Changing a two-helix minibinder against an MqsR-family toxin

The patch of target surface that this binder covers is mostly polar. Its center is a helix offering isoleucine, histidine, serine and asparagine side chains, and the helix runs into a glycine-containing loop. Around these lie acidic residues that could attract positive charge. The target is an MqsR-family toxin from Exiguobacterium, the toxin half of a type II toxin-antitoxin system, and the binder is a 69-residue minibinder that meets it with two helices. Both the structures and the effects described here are computed: the effects come from a structure prediction model's own judgment of the interface, and no experiment has tested them.

Target sequence: MVNDDNECSRSAKENAATSLVNKEVTSLEVFLEEIKTLIKSGKRRFVMRKDIRGHDYIHHLSNLGLTTIEEAWKEILQLESKHYFQGPEEDYKYQSQGKVIWVFKKNINETVTYIKLKIDPSSQQCVCLSFHEDYP

Starting binder sequence: QSVRERLRERLESLLSAFEDQRRRRRRFQQSAQGGGDEEATARERARFDRIMARQAENIEAIARELEQQ

On the target, the helix residues are I58, H59, S62, N63 and L64, with E71 in a helix further on. G65, L66 and T67 form the adjoining loop, D56, N109 and E110 lie in other loops, and T111 and E133 sit in strands. The binder's first helix faced mainly I58, H59, N63 and E133, and its second faced S62, the G65 to T67 loop, E71 and E110. This starting design was the first reference.

The first mutant carried A to G at position 53 and E to Q at position 57, both in the binder's second helix. Neither old residue had a steady contact with the target. Together the replacements were predicted to improve binding, and this mutant became the reference. The new residues touched nothing on the target either, and binder R54 lost a hydrogen bond to target T67, so the contacts do not explain the gain.

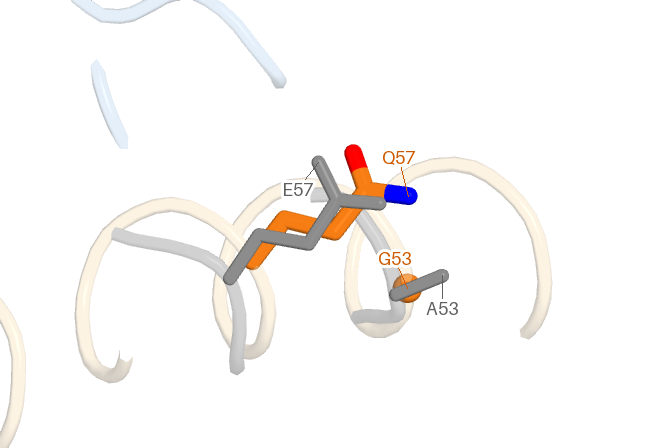
A to G at position 53 and E to Q at position 57, old side chains in gray and new ones in orange, with no target residue (these are drawn in blue) close enough to appear. Each close-up shows one of several predicted models, with close polar atoms joined by dashes; the text follows the consensus of the predictions, so the two can differ.

Next came Q to S at position 21, in the first helix, with A to G at position 46, in the second. Q21 had hydrogen-bonded to target N63 and rested against it, while A46 had no steady contact. The pair was computed to be strongly unfavorable, and the reference stayed. The model could no longer place the binder with confidence, so new contacts cannot be read. Serine may simply be too short to replace glutamine's reach to N63, though the two changes were not separated.

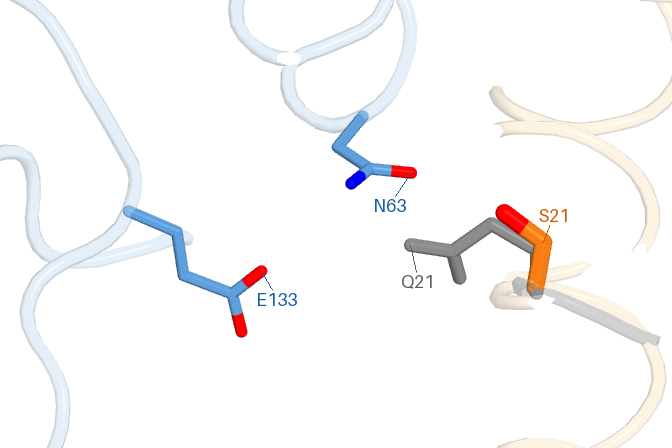
Q to S at position 21, with target residues N63 and E133.

A single replacement followed, R to P at position 26 in the first helix, where the arginine had no steady target contact. The predicted effect was large and negative, and the reference was kept. Oddly, some contacts improved: binder Q21 gained a hydrogen bond to the backbone of N63, and R50 formed a salt bridge with E110 while leaving N109. The likely cost lies in the binder itself, since proline tends to disrupt helices.

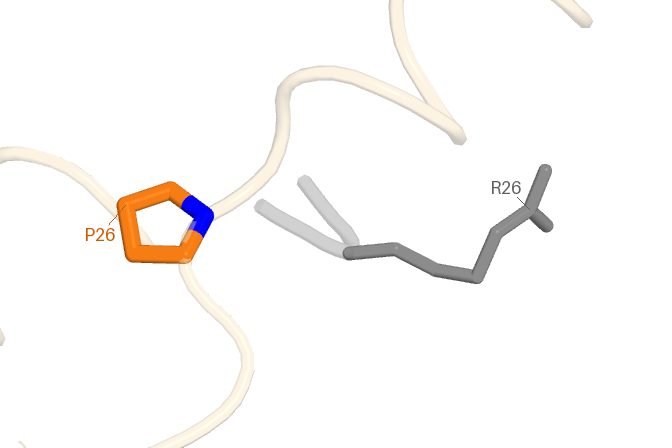
R to P at position 26, with the old binder laid onto the new pose and no target residue close enough to be drawn.

Another mutant combined A to G at position 17 with R to W at position 54. A17 had sat against target H59; R54 had lain against G65, hydrogen-bonded to its backbone and paired with the acidic E71. The modelled interaction became far weaker, and the reference did not change. No trustworthy placement remained. Tryptophan carries no positive charge to offer E71, which may be part of the reason, but the pair leaves the blame undivided.

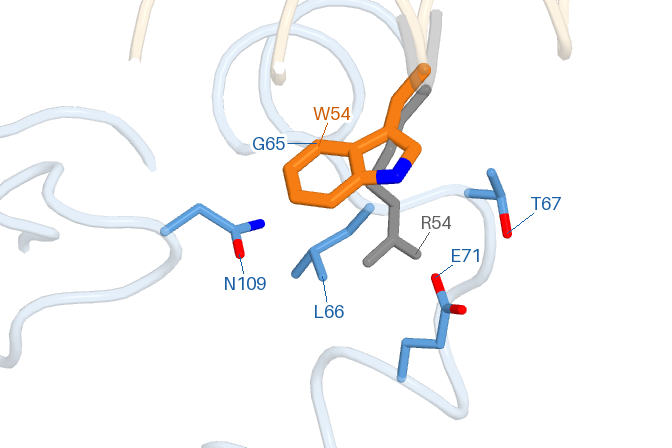
R to W at position 54, with target residues G65, L66, T67, E71 and N109.

Leucine then went in at two places, A to L at position 17 and Q to L at position 55. The alanine had touched H59, and Q55 had hydrogen-bonded to S62, to its backbone and to N63. This was predicted to destabilize the complex severely, so the reference stood. The binder's placement was again uncertain. Leucine cannot form the side-chain hydrogen bonds that glutamine made, a plausible contributor alongside the added bulk at 17.

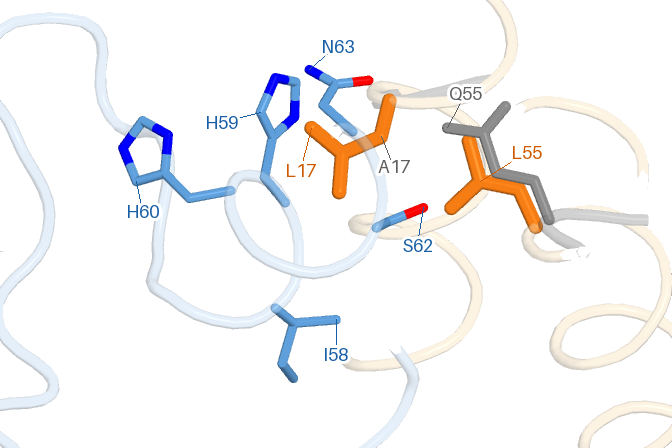
A to L at position 17 and Q to L at position 55, laid onto the earlier design's pose, with target residues I58, H59, H60, S62 and N63.

Two arginines of the second helix became aromatic in the next mutant: R to F at position 43 and R to Y at position 50. R43 had made only marginal contact with target E110, and R50 had rested against N109. The change was computed to be unfavorable, though not drastically so, and was not carried forward. F43 now lay against E110, Y50 kept its contact with N109, and R54 regained its bond to T67. Both replacements removed positive charge near an acidic residue, which may outweigh the added contact.

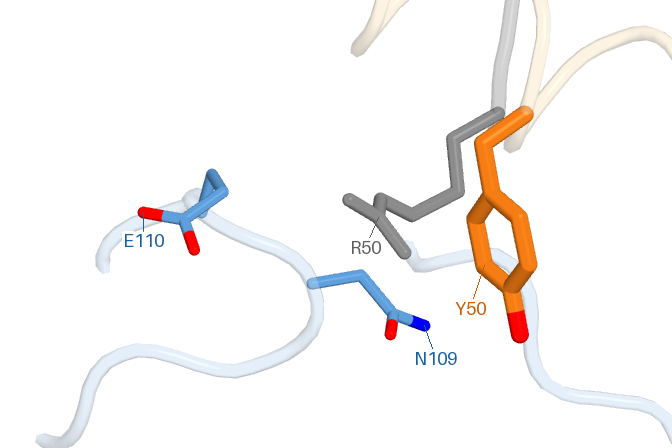
R to Y at position 50, with target residues N109 and E110.

The following mutant paired S to H at position 13 with Q to Y at position 55. S13 had hydrogen-bonded to target D56 and touched I58; Q55 held its bonds to S62 and N63. Binding was predicted to be greatly impaired, and the reference remained. With no dependable pose, the new contacts are unknown. Both side chains are larger than the ones they replaced, so crowding is possible at either position.

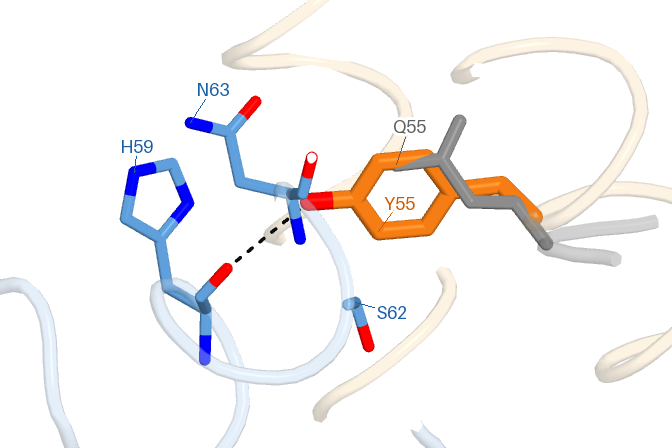
Q to Y at position 55, with target residues H59, S62 and N63.

Position 17 was then changed alone, A to I, where the alanine sat against H59. Even by itself, this replacement was predicted to destabilize the complex strongly, and the reference was unchanged. Confidence in the placement was lost here too. The probable reason is size: a bulky side chain seems not to fit where alanine did.

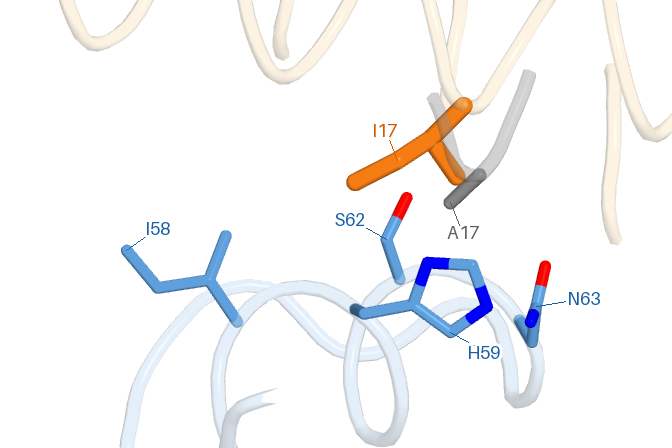
A to I at position 17, with target residues I58, H59, S62 and N63.

The same alanine, again alone, was also replaced the other way, A to G at position 17. The predicted effect was once more large and negative, so A17 stayed in the reference. Glycine's backbone did hydrogen-bond to H59, but the side-chain contact was gone. Glycine also makes a helix more flexible, and either loss could matter.

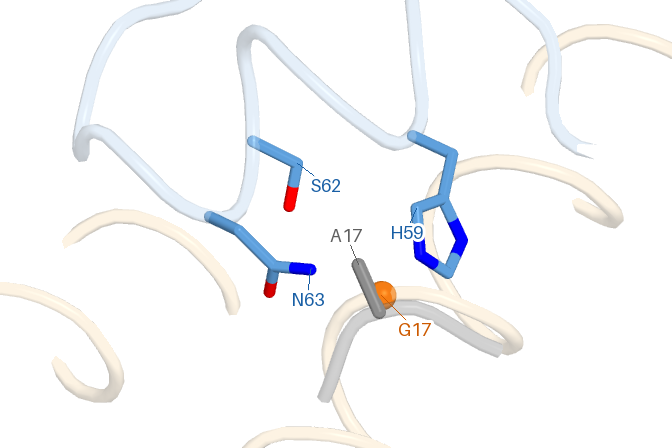
A to G at position 17, with target residues H59, S62 and N63.

Next, S to N at position 13 was combined with D to S at position 20. S13 bonded to D56 and touched I58, while D20 hydrogen-bonded to N63. The modelled interaction got much weaker, and the reference held. N13 kept both of its predecessor's contacts, whereas S20 only grazed N63. The visible loss is therefore at position 20, where serine is shorter and uncharged, but position 13 is not cleared.

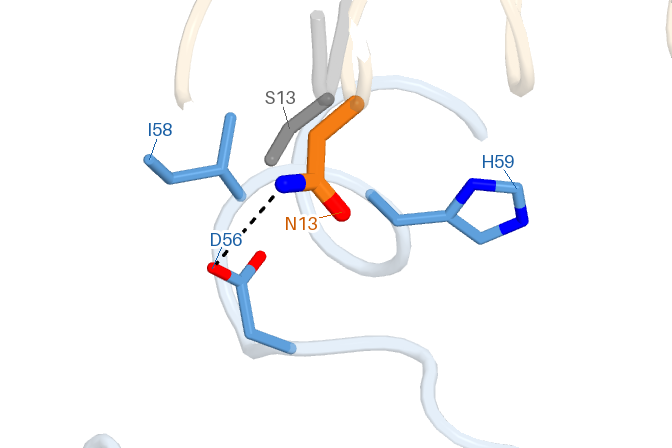
S to N at position 13, with target residues D56, I58 and H59.

One mutant changed only I to A at position 62, near the end of the second helix and without steady contact to the target. It was predicted to stabilize the complex, and it became the new reference. A62 touched nothing on the target either, but R54 recovered its hydrogen bond to T67. That fits the gain without proving its cause.

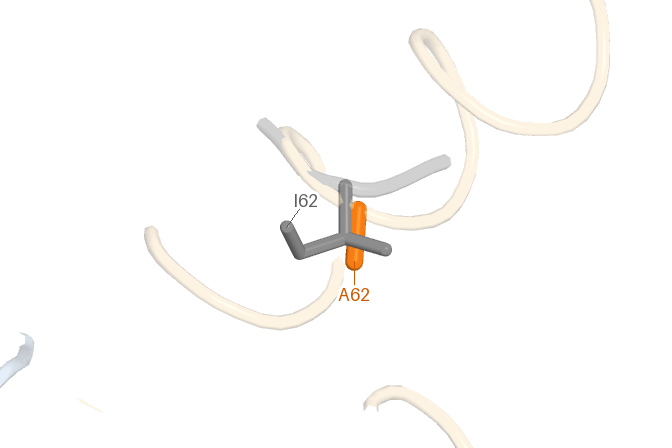
I to A at position 62, with no target residue close enough to be drawn.

In the first helix, L to W at position 14 was joined by R to Q at position 24. L14 had rested against I58, and R24 had formed a salt bridge with target E133. The combination was computed to be highly unfavorable and was dropped. W14 still met I58, but Q24 made only slight contact with E133, and Q21 no longer lay against N63. Loss of the charge pair is a likely factor, since glutamine is neutral.

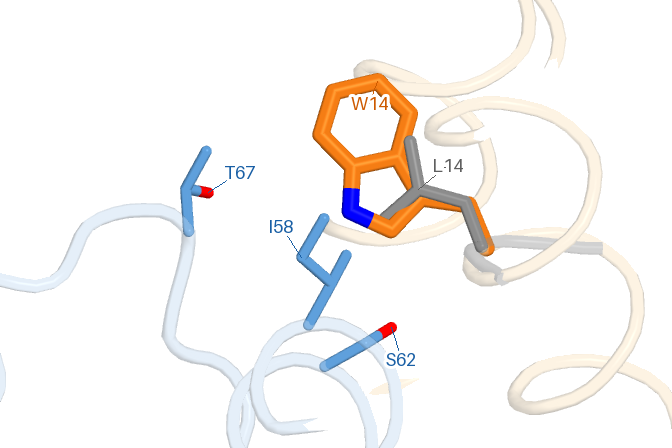
L to W at position 14, with target residues I58, S62 and T67.

Then came S to A at position 13 and R to S at position 54. S13 had its bond to D56 and its contact with I58; R54 now reached G65, T67 and E71. Binding was predicted to suffer badly, leaving the reference in place. A13 kept I58 but lost D56, and S54 kept G65 but lost both T67 and E71. Both changes removed polar contacts, and serine cannot supply arginine's charge.

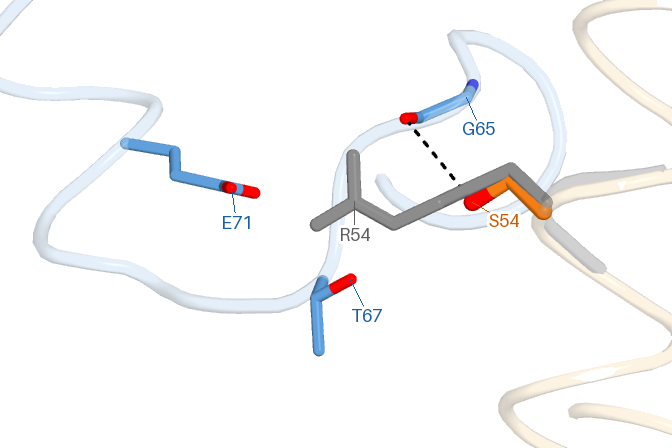
R to S at position 54, with target residues G65, T67 and E71.

A further mutant had S to Y at position 13 and N to S at position 58. N58, in the second helix, had hydrogen-bonded to T67 and sat against it, and S13 still bonded to D56. The pair was predicted to destabilize the complex heavily, and the reference persisted. Y13 bonded to target K50 and lay against D56 and I58, while S58 hardly met T67. R10 gained a bond to the backbone of T67, but S16 lost its bond to H59, and Q21 and I51 left N63. Tyrosine's bulk may have disturbed the neighbors.

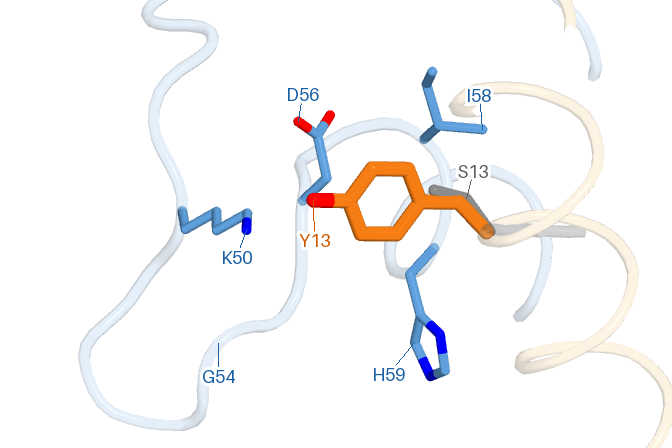
S to Y at position 13, with target residues K50, G54, D56, I58 and H59.

R to K at position 47 was tested alone. The arginine had rested against E110 and hydrogen-bonded to T111. The predicted effect was essentially nil, so the reference was retained. K47 kept both contacts and added a bond to the backbone of E110, and R50 formed a salt bridge with E110. Against that, R50 left N109, and Q21 and I51 left N63. Lysine keeps the positive charge, which probably explains the near-equivalence.

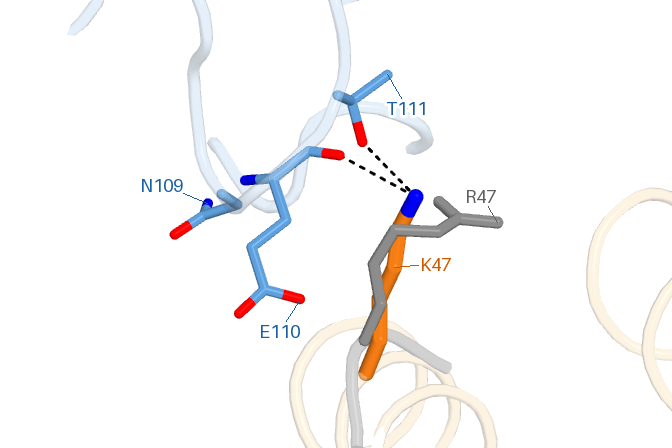
R to K at position 47, with target residues N109, E110 and T111.

The next mutant brought I to L at position 51 and R to D at position 54. I51 had rested against N63 and G65, and R54 was bound to G65, T67 and E71. The modelled interaction weakened sharply, and the reference was kept. D54 had no steady contact and L51 only brushed the target. R47, R50 and Q55 each lost a packing contact, and D20 came close to the like-charged E133, although A17's backbone gained a bond to H59. Reversing the charge near E71 is a probable cause, with the part played by leucine unresolved.

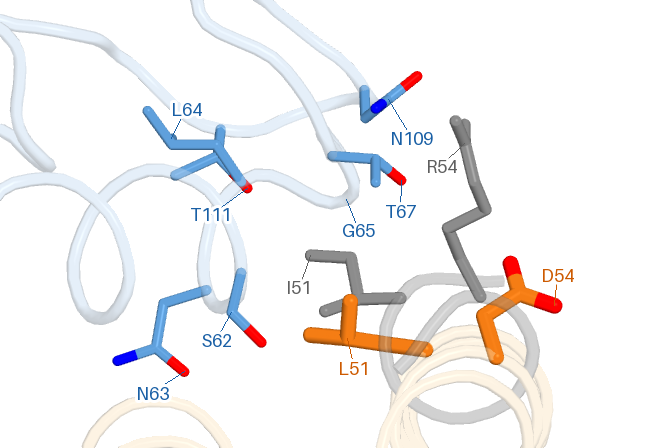
I to L at position 51 and R to D at position 54, with target residues S62, N63, L64, G65, T67, N109 and T111.

R to K at position 24 and N to D at position 58 were then made together. R24 held its salt bridge with E133, and N58 its bond and contact with T67. This was predicted to improve binding, and the mutant became the reference. K24 kept the salt bridge and D58 kept both contacts with T67. A17's backbone bonded to H59 and Q21 to the backbone of N63, while Q21 and I51 lost packing against N63 and Q55 its bond there. Conserved chemistry explains why little was lost; the source of the gain is unclear.

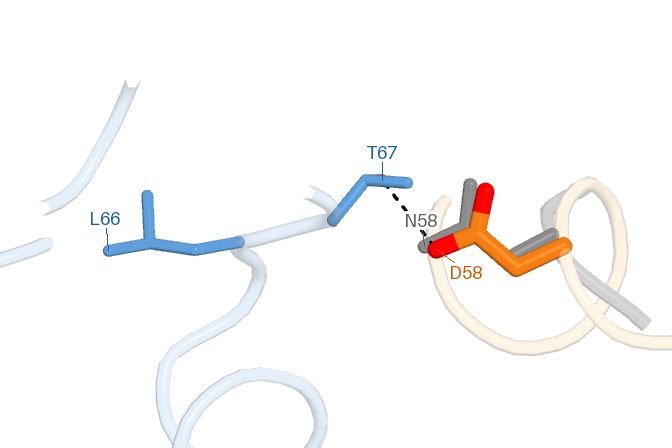
N to D at position 58, with target residues L66 and T67.

Another pair followed, R to I at position 10 and Q to Y at position 55. R10 had rested against I58, and Q55 was bonded to S62 and its backbone. The effect was computed to be very unfavorable, and the reference stayed. The predicted placement could not be relied on. Tyrosine is much bulkier than glutamine and may not fit against S62, but the isoleucine could share responsibility.

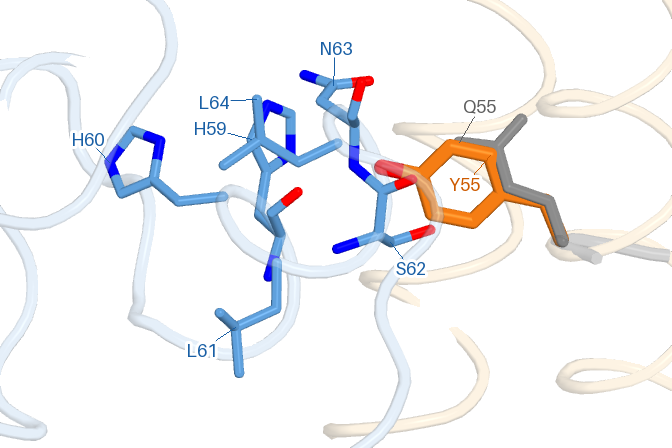
Q to Y at position 55, laid onto the earlier design's pose, with target residues H59, H60, L61, S62, N63 and L64.

R to N at position 10 was also combined with R to Y at position 50. R10 touched I58 and R50 touched N109. The mutant was predicted to impair binding greatly, and the reference was not replaced. Here, too, the pose was unreliable. Two positive charges were lost, a possible reason on a surface with several acidic residues.

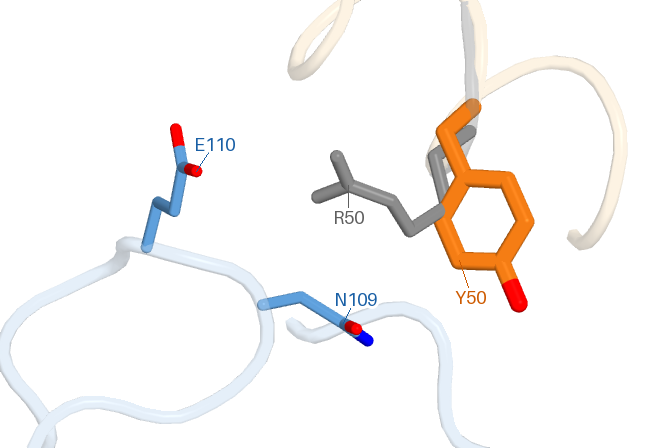
R to Y at position 50, laid onto the earlier design's pose, with target residues N109 and E110.

The overall best design was thus the mutant with K24 and D58, which also carried G53, Q57 and A62. It was predicted to be far better than the starting design, with a confidently modelled interface.

Final binder sequence: QSVRERLRERLESLLSAFEDQRRKRRRFQQSAQGGGDEEATARERARFDRIMGRQAQDIEAAARELEQQ

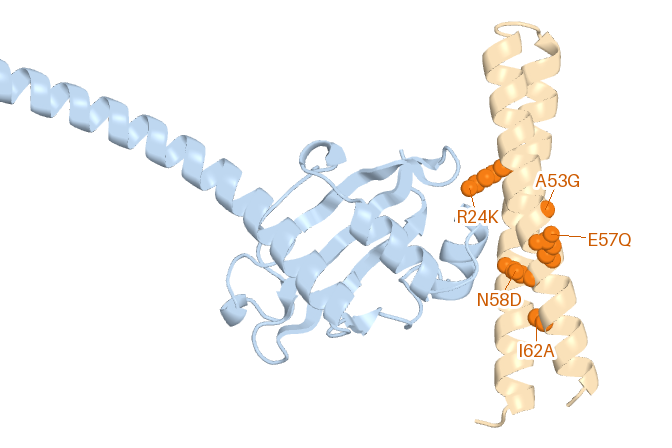
The whole final complex, target in pale blue and binder in pale orange, with the side chains that differ from the start shown as orange spheres.

What the predictions favor is a polar, positively charged binder surface with one tight spot. That spot is position 17, facing H59: alanine suited it, while isoleucine and glycine each failed alone. Position 24 wants a positive charge for E133, since lysine kept the salt bridge and glutamine did not. Position 47, beside E110 and T111, accepted arginine or lysine equally.

Other lessons are less certain because the edits came in company. Position 54 appears to need arginine, which reaches G65, T67 and E71; tryptophan, serine and aspartate all appeared in much poorer mutants. Glutamine looks best at 55, against S62, and at 21, against N63. Serine at 13, near D56 and I58, was never improved upon, and aspartate at 20 is worth keeping. At 58, aspartate or asparagine can bond to T67, while serine hardly touched it. Arginine seems preferable at 10 and 50, and isoleucine at 51.

The predictions advise against proline within the first helix, bulk at 17, and giving up positive charge near E71, E110 or E133. Positions 53, 57 and 62 show that residues without target contact can still matter, for reasons the contacts do not reveal.